Researcher: The target is the pyridoxamine 5'-phosphate oxidase Alr4036 family FMN-binding domain-containing protein from Acetobacteraceae: MQTSALEFIEAGLVALERSVRDHDGELRNIQLATLSPDLHPGLRTLVLRSFERSPPCAEMHSDTRADKVRDIAQAGQVTLLAWSGAEHLQLRLEGTARLHCDDEIARRRWDTLSPNARNTYGHVAIPGTPIADPDEQAHLPPDEQFRQFTVILVSLATIDVLRLGPGGQQTRASGRFTASGITAAWISP

The starting nanobody, numbered sequentially along its chain, is: QVQLQESGGGSVQPGGSLTLSCAASGYTYSLTAMGWFRQAPGKENEGVAAILLFNNRATYADSVKGRFTISRDNAKDTVYLRMNSLKPEDTAIYYCASGKIYSGRPEYYDYWGQGTQVTVSS

Predicted complex (target, then binder):
């Protein structure tokens, strides 16, 4: 008997956990899909800051003023996608996002950031708006910077793992996170 | 693009209560924050309270903490300022404001209402 669908899903999760733990850039650099109030798809790359299995949760950080925060505030259903060329592996995770700003969770995460990391949330200019010079950006006062920091926590419901093998072979499984673990099945690629 | 309309101002005796409302219309889902600001005669405009629209997190001026509460109806584009234990020092024109920066500082707000008078006197 070959690897089970559950073992295949577990291998994908282990790869993701290792990428987050070791700060390895491929699977950790995830694409977050959101839906705007006008029903336009939004998509961007974020760093996966933490990943837990019990309960299944992914953590990312954002400027409070970013479109993705507005999107999630209106509709919390999101998709995460990660790809590793080195491992020939795609992960797709789906779940419901929650936002934390100016609260205890946001404060705990903020307090671990370096001053340089904090300054990425301190620009006067709102993310995605025109600026005159990328090298000359005004900053908000330090006491305002924390209010521009939002933690995104995604309660994960499903995982889809696809691996490319030799000769273009594709192996794919889906998993559902449950209270007792993961239920998994092989699916058509 | 955003219009703000305040209501609920008036006169009360010291120790009384009032609730202000601010209804927002137009392109409101681009907004991050709404807030209440006030200007007493001969004074500069000062922040009273601000609320982060997506989770209703709030910040307050020290002078009103414990007496004033900012809140929002999630189903409506309306924020409220419930003012309890009012003092003569609270007498001012109260302005609703909104914008893309969550802050207690008036310079960061883009859209402003016309103001509503609150008077606390015997």
């Amino acid at each position: 008997m070959q690897t089970s669908a559950l073992e295949f899903i577990e291998a994908g999760l282990v790869a993701l956990e290792r990428s987050v733990r070791d700060h390895d850039g491929e699977l950790r650099n995830i694409q977050l899909a959101t839906l705007s109030p006008d029903l336009h798809p939004g998509l961007r790359t974020l760093v996966l800051r933490s990943f837990e299995r019990s309960p299944p949760c992914a953590e990312m950080h954002s400027d409070t003023r970013a479109d993705k925060v507005r999107d999630i505030a209106q509709a919390g259903q999101v998709t995460l996608l990660a790809w590793s060329g080195a491992e020939h592996l795609q992960l797709r995770l789906e779940g419901t996002a929650r936002l934390h700003c100016d609260d205890e969770i946001a404060r705990r995460r903020w307090d671990t950031l370096s001053p340089n990391a904090r300054n990425t949330y301190g620009h006067v200019a709102i993310p995605g708006t025109p600026i005159a010079d990328p090298d000359e950006q005004a900053h908000l006062p330090p006491d305002e910077q924390f209010r521009q920091f939002t933690v995104i926590l995604v309660s994960l419901a499903t995982i889809d793992v696809l691996r490319l093998g030799p000769g273009g072979q594709q192996t794919r499984a889906s998993g559902r996170f449950t209270a007792s673990g993961i239920t998994a099945a092989w699916i058509s690629p | 693009q955003v219009q703000l309309q305040e209501s609920g101002g008036g006169s009360v005796q010291p120790g009384g209560s009032l609730t202000l409302s601010c209804a927002a219309s137009g392109y409101t889902y681009s907004l991050t924050a709404m807030g209440w600001f006030r200007q007493a005669p001969g004074k500069e405009n000062e922040g009273v309270a601000a609320i982060l629209l997506f989770n209703n997190r709030a910040t307050y001026a020290d002078s009103v903490k414990g007496r004033f509460t900012i809140s929002r109806d999630n189903a409506k584009d309306t924020v409220y300022l419930r003012m309890n234990s009012l003092k003569p020092e609270d007498t001012a024109i109260y302005y609703c404001a909104s914008g893309k920066i969550y802050s207690g500082r008036p310079e960061y707000y883009d859209y402003w209402g016309q103001g509503t008078q609150v008077t606390v006197s015997s």

Modeller: Every structure and effect described here comes from computational prediction, not measurement.

Researcher: What happens with the nanobody swaps R57N in CDR2 and S103D in CDR3?

Modeller: The pair is predicted to be deleterious. It removes a positive charge and adds a negative one, but neither design has a reliable placement on the target, so contacts cannot explain the loss.

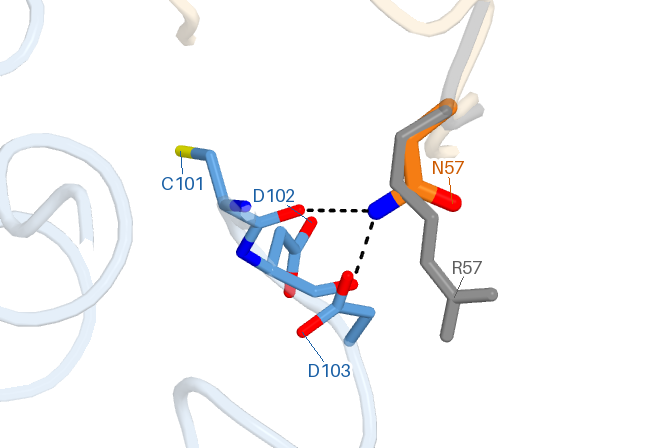
R57N near target C101, D102 and D103, with the old side chain gray, the new one orange and target residues blue. These views use one predicted model apiece and draw its polar contacts as dashes; a bond that most other predictions lack is treated as absent in the text.

Researcher: What about L52S in CDR2?

Modeller: Predicted affinity falls. A hydrophobic side chain becomes small and polar, though with the binding position still uncertain, I cannot point to a lost contact.

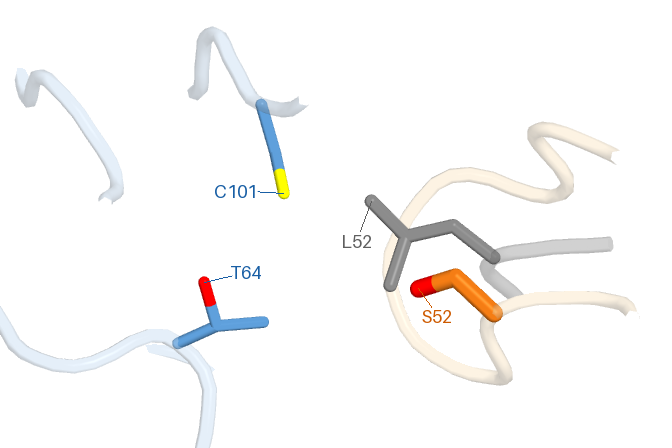
L52S beside target T64 and C101.

Researcher: And R57A?

Modeller: The modelled interaction gets weaker. Alanine removes arginine's reach and charge. Either could matter, but the geometry is too doubtful to tell.

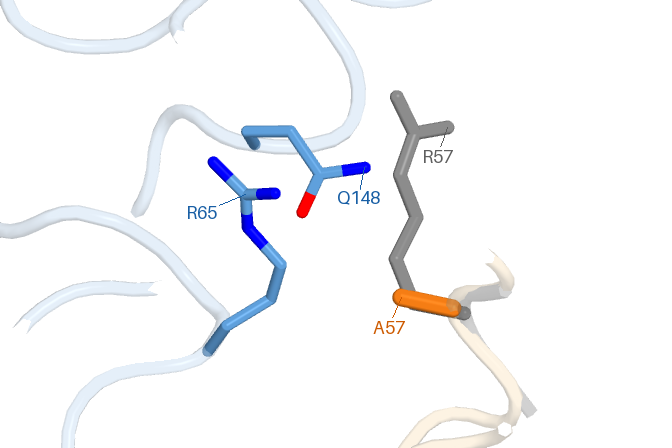
R57A with target R65 and Q148, the old binder laid onto the new pose.

Researcher: What does A58D do, next door in CDR2?

Modeller: It is predicted to be neutral. The added carboxylate leaves the placement unresolved, and the starting sequence remains the baseline.

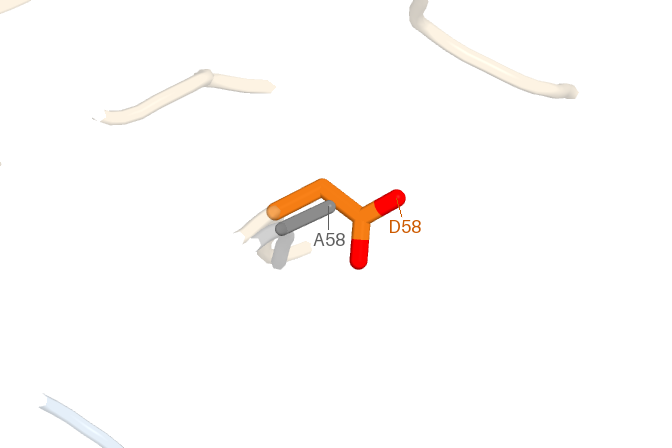
A58D, with no target residue close enough to draw.

Researcher: How does L52F fare?

Modeller: It is predicted to be deleterious, again without a trustworthy pose. Leucine does better than both a smaller polar residue and a larger aromatic one, which may reflect a preference for its size and shape.

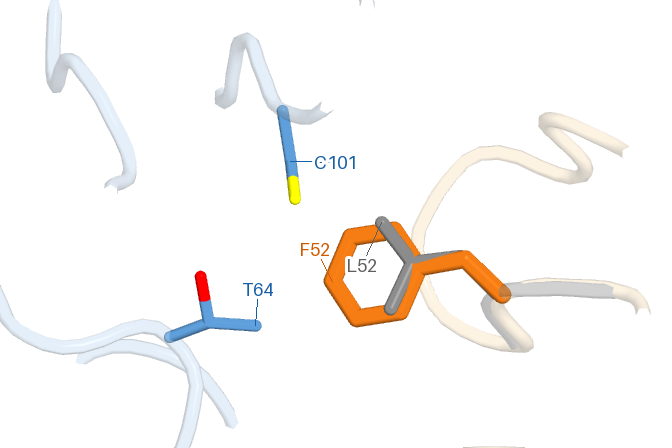
L52F beside target T64 and C101.

Researcher: What about Y102W with S103N, both in CDR3?

Modeller: Predicted affinity drops. The variant enlarges an aromatic ring and replaces a hydroxyl with an amide. It has no dependable contacts, and the effects of the two swaps cannot be separated.

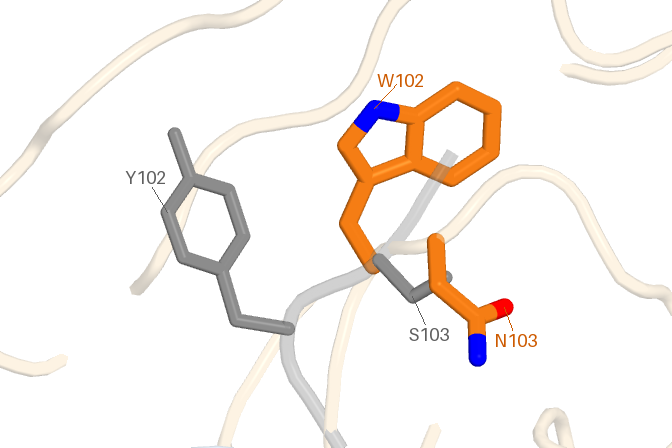
Y102W and S103N, the old binder laid onto the new pose, with no target residue close enough to draw.

Researcher: And K100R with I101P, in the same loop?

Modeller: The modelled interaction gets stronger, and this variant becomes the baseline. A credible pose now emerges. Binder R100 forms a salt bridge with target D67, hydrogen-bonds to the backbone of target R65 and touches target I126, although it lies near the like charge of target R70. Binder P101 also rests against I126. Arginine offers more hydrogen-bonding options than lysine, and proline may stiffen the loop, but neither swap can be credited alone.

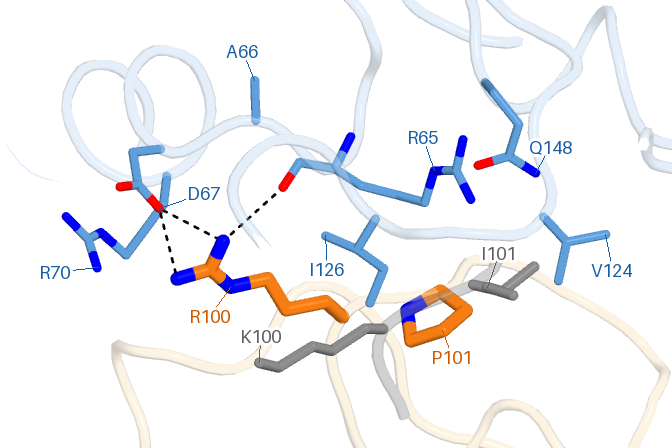
K100R and I101P with target R65, D67, R70 and I126.

Researcher: What does R57K do on that baseline?

Modeller: Predicted affinity rises, and the swap is carried forward. Like arginine, the lysine lies against target D102 and hydrogen-bonds to its backbone, so the local contacts do not explain the gain. Elsewhere, binder R105 meets target L140 and binder Y108 gains a hydrogen bond to the backbone of target V124. Hydrogen bonds from binder T59 to target R147 and from binder R100 to target R65 disappear. Given the earlier asparagine and alanine variants, a positive charge may suit this acidic neighborhood.

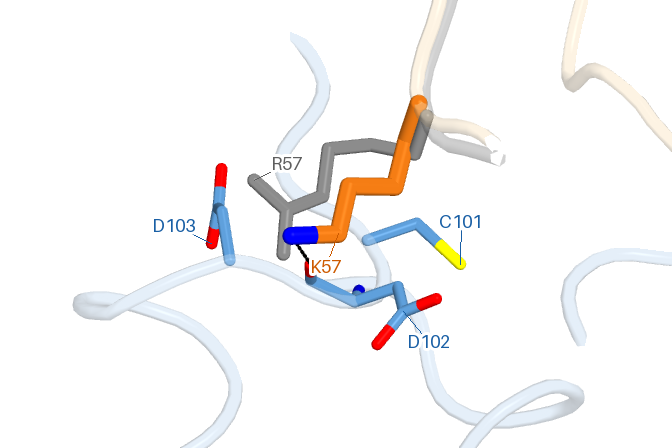
R57K near target C101, D102 and D103.

Researcher: What about Y27R in CDR1 together with F54I in CDR2?

Modeller: That is predicted to be strongly deleterious, and the pose becomes unreliable. In the baseline, binder Y27 leans on target P37, while binder F54 sits against a largely hydrophobic patch of target V69, A73, L99 and C101. Both aromatic rings go at once, so either swap could be responsible.

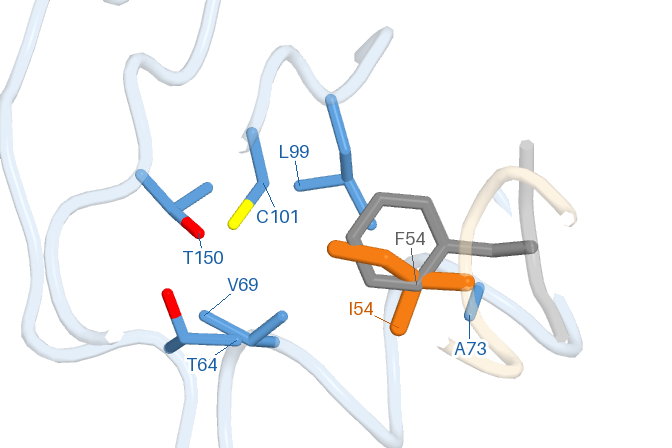
F54I with target V69, A73, L99 and C101.

Researcher: And Y29T, in CDR1?

Modeller: It is predicted to be beneficial and joins the baseline. Threonine touches target P37 and Q74, just as tyrosine does. A compact side chain may fit more easily there, though the unchanged partners offer no clear explanation.

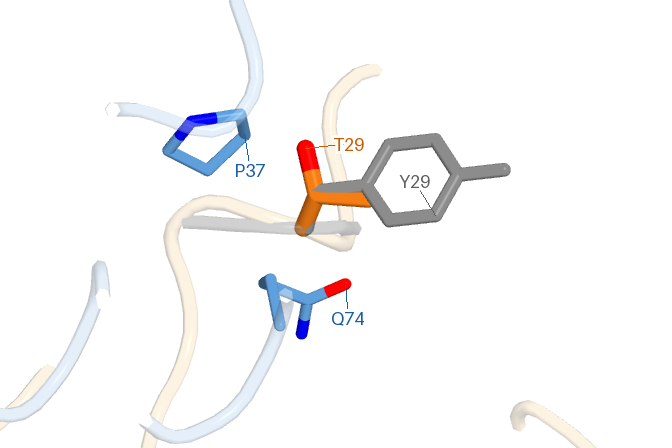
Y29T beside target P37 and Q74.

Researcher: What is the effect of Y108Q in CDR3?

Modeller: Predicted affinity is about the same, so the baseline keeps tyrosine. Glutamine preserves the hydrogen bond to the backbone of target V124, while trading the ring's packing against target V124 and L140 for contact with target I126. Binder Y27 also loses touch with target D38. The ring seems dispensable when that hydrogen bond survives.

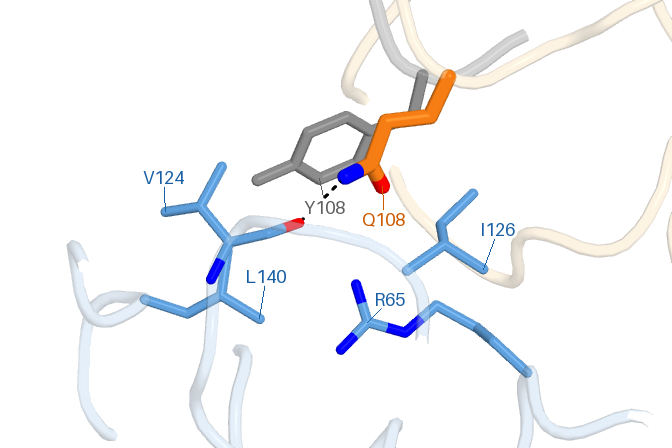
Y108Q with target V124, I126 and L140.

Researcher: How about F54Y?

Modeller: The modelled interaction gets much weaker, and the nanobody no longer has a convincing placement. The only addition is a hydroxyl on the ring that contacts target V69, A73, L99 and C101. That patch probably lacks the room or the hydrogen-bond partner for it.

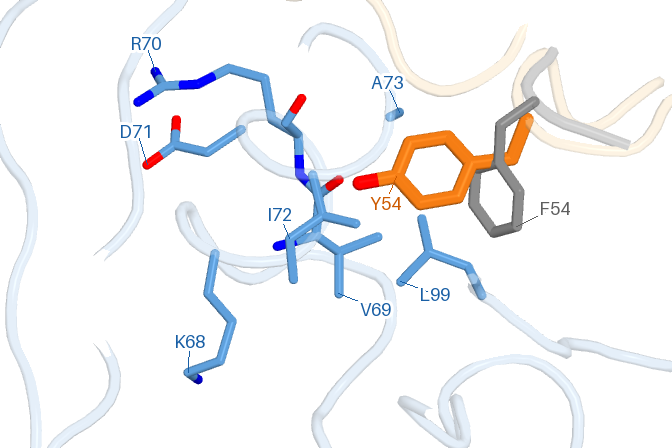
F54Y near target V69, A73 and L99, the variant laid onto the earlier design's pose.

Researcher: And Y108W?

Modeller: Predicted affinity falls. Tryptophan spreads across target R65, V124, I126 and L140, but loses tyrosine's hydrogen bond to the V124 backbone. Since glutamine keeps that bond and is tolerated, I infer that it matters more here than extra packing.

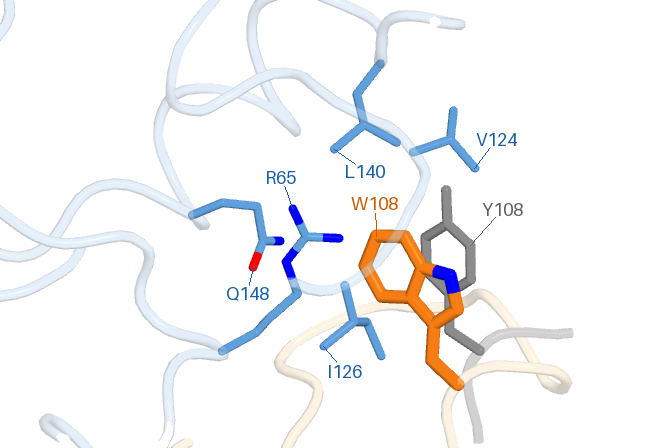
Y108W with target R65, V124, I126 and L140.

Researcher: What happens with T59N in CDR2 and G104L in CDR3?

Modeller: The pair is predicted to be beneficial, and both swaps enter the baseline. Threonine only rests against target R147, whereas asparagine also hydrogen-bonds to it, as suits an amide oxygen facing arginine. Binder position 104 makes no consistent contact as glycine or leucine, and binder P101 gains contact with target R65. The new hydrogen bond is a plausible cause, but leucine could also help by shaping the loop.

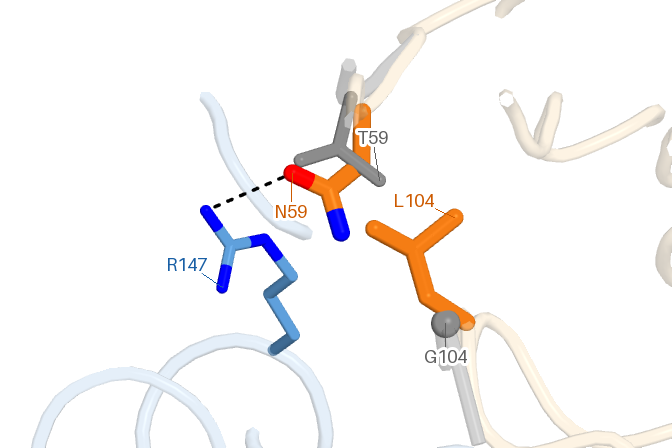
T59N and G104L, with target R147.

Researcher: What about T29S?

Modeller: The modelled interaction is essentially unchanged, and threonine stays. In this baseline it touches only target Q74. Serine touches Q74 and target P37, and its backbone hydrogen-bonds to Q74, while binder R100 regains its bond to the backbone of target R65. These additions bring no clear benefit, suggesting that either small side chain will do.

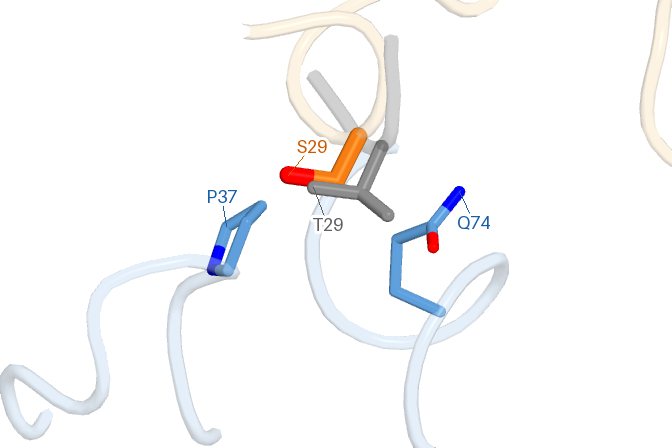
T29S beside target P37 and Q74.

Researcher: How does R100H fare?

Modeller: It is predicted to be deleterious. Histidine still lies against target R70, but the salt bridge with target D67 is gone, and binder T29 loses contact with target Q74. Histidine is shorter and mostly uncharged, so it should ease repulsion from R70. Apparently that does not make up for the lost salt bridge.

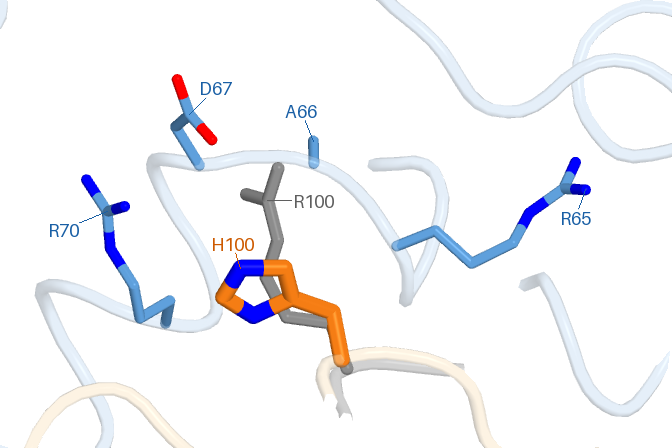
R100H with target R65, D67 and R70.

Researcher: And F54I on its own?

Modeller: Predicted affinity falls steeply. Isoleucine still reaches target A73 and L99, but loses target V69 and C101. Being hydrophobic is apparently not enough, as the branched chain covers less of the patch than the flat ring. This swap could therefore account for the earlier loss alongside Y27R, although that was on an older baseline.

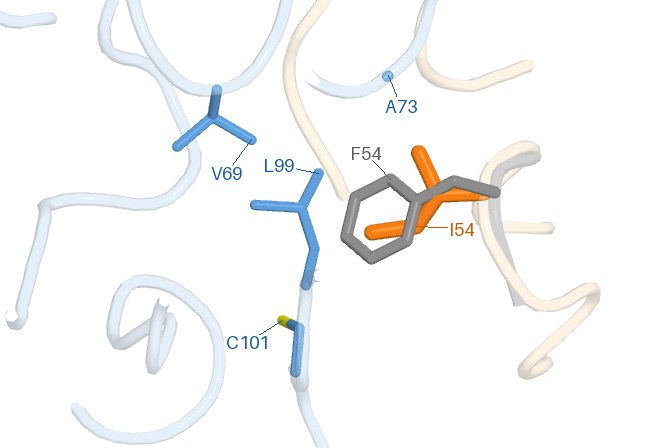
F54I with target V69, A73, L99 and C101.

Researcher: What does Y27F do?

Modeller: It is predicted to be neutral, so the baseline stands. Here tyrosine lies against target P37 and D38 and hydrogen-bonds to both the side chain and backbone of D38. Phenylalanine keeps the packing without those bonds, so they seem to add little, perhaps because water can satisfy the same groups.

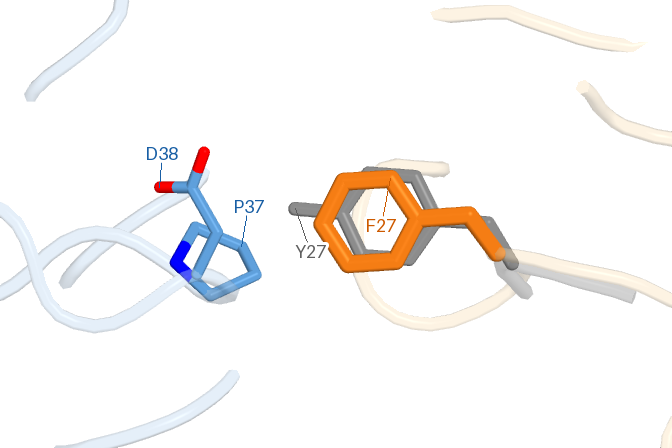
Y27F beside target P37 and D38.

Researcher: Which design comes out best overall?

Modeller: The baseline carrying Y29T, R57K, T59N, K100R, I101P and G104L. Its predicted interaction is far stronger than that of the start, though the interface is modelled with only moderate confidence. Its sequence is: QVQLQESGGGSVQPGGSLTLSCAASGYTTSLTAMGWFRQAPGKENEGVAAILLFNNKANYADSVKGRFTISRDNAKDTVYLRMNSLKPEDTAIYYCASGRPYSLRPEYYDYWGQGTQVTVSS

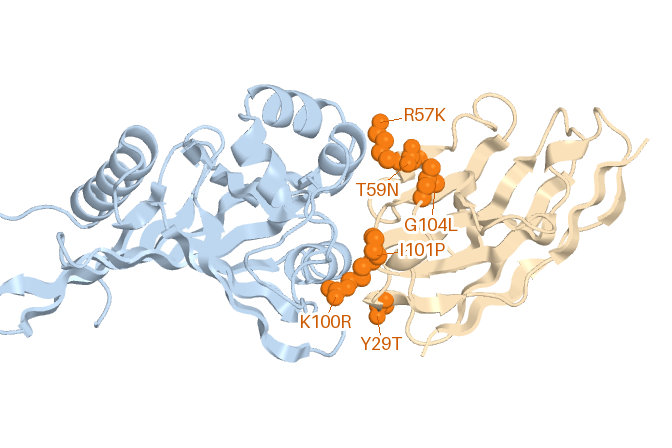
The whole final complex, with the target pale blue, the binder pale orange and the side chains that differ from the start as orange spheres.

Researcher: What does this target want from a binder?

Modeller: Most clearly, the predictions favor phenylalanine at binder position 54, covering target V69, A73, L99 and C101. They also favor arginine at binder 100 to pair with target D67, and a side chain at binder 108, tyrosine or glutamine, that can hydrogen-bond to the backbone of target V124.

Around those, they favor lysine at binder 57 by target D102 and D103, leucine at 52 against target C101, and a small threonine or serine at 29 by target Q74. Either tyrosine or phenylalanine serves at binder 27, against target P37 and D38. Binder P101 is supported only together with R100, and N59 only together with L104. In the final model, binder Y102 also hydrogen-bonds to target D102, binder N55 to the backbone of target C101, and binder R105 pairs with target E144, though no variant isolates their contributions.

Above all, the predictions argue against adding a hydroxyl or removing the ring at binder 54. They also disfavor histidine at 100 and tryptophan at 108, each of which gives up a specific polar contact that packing does not appear to replace.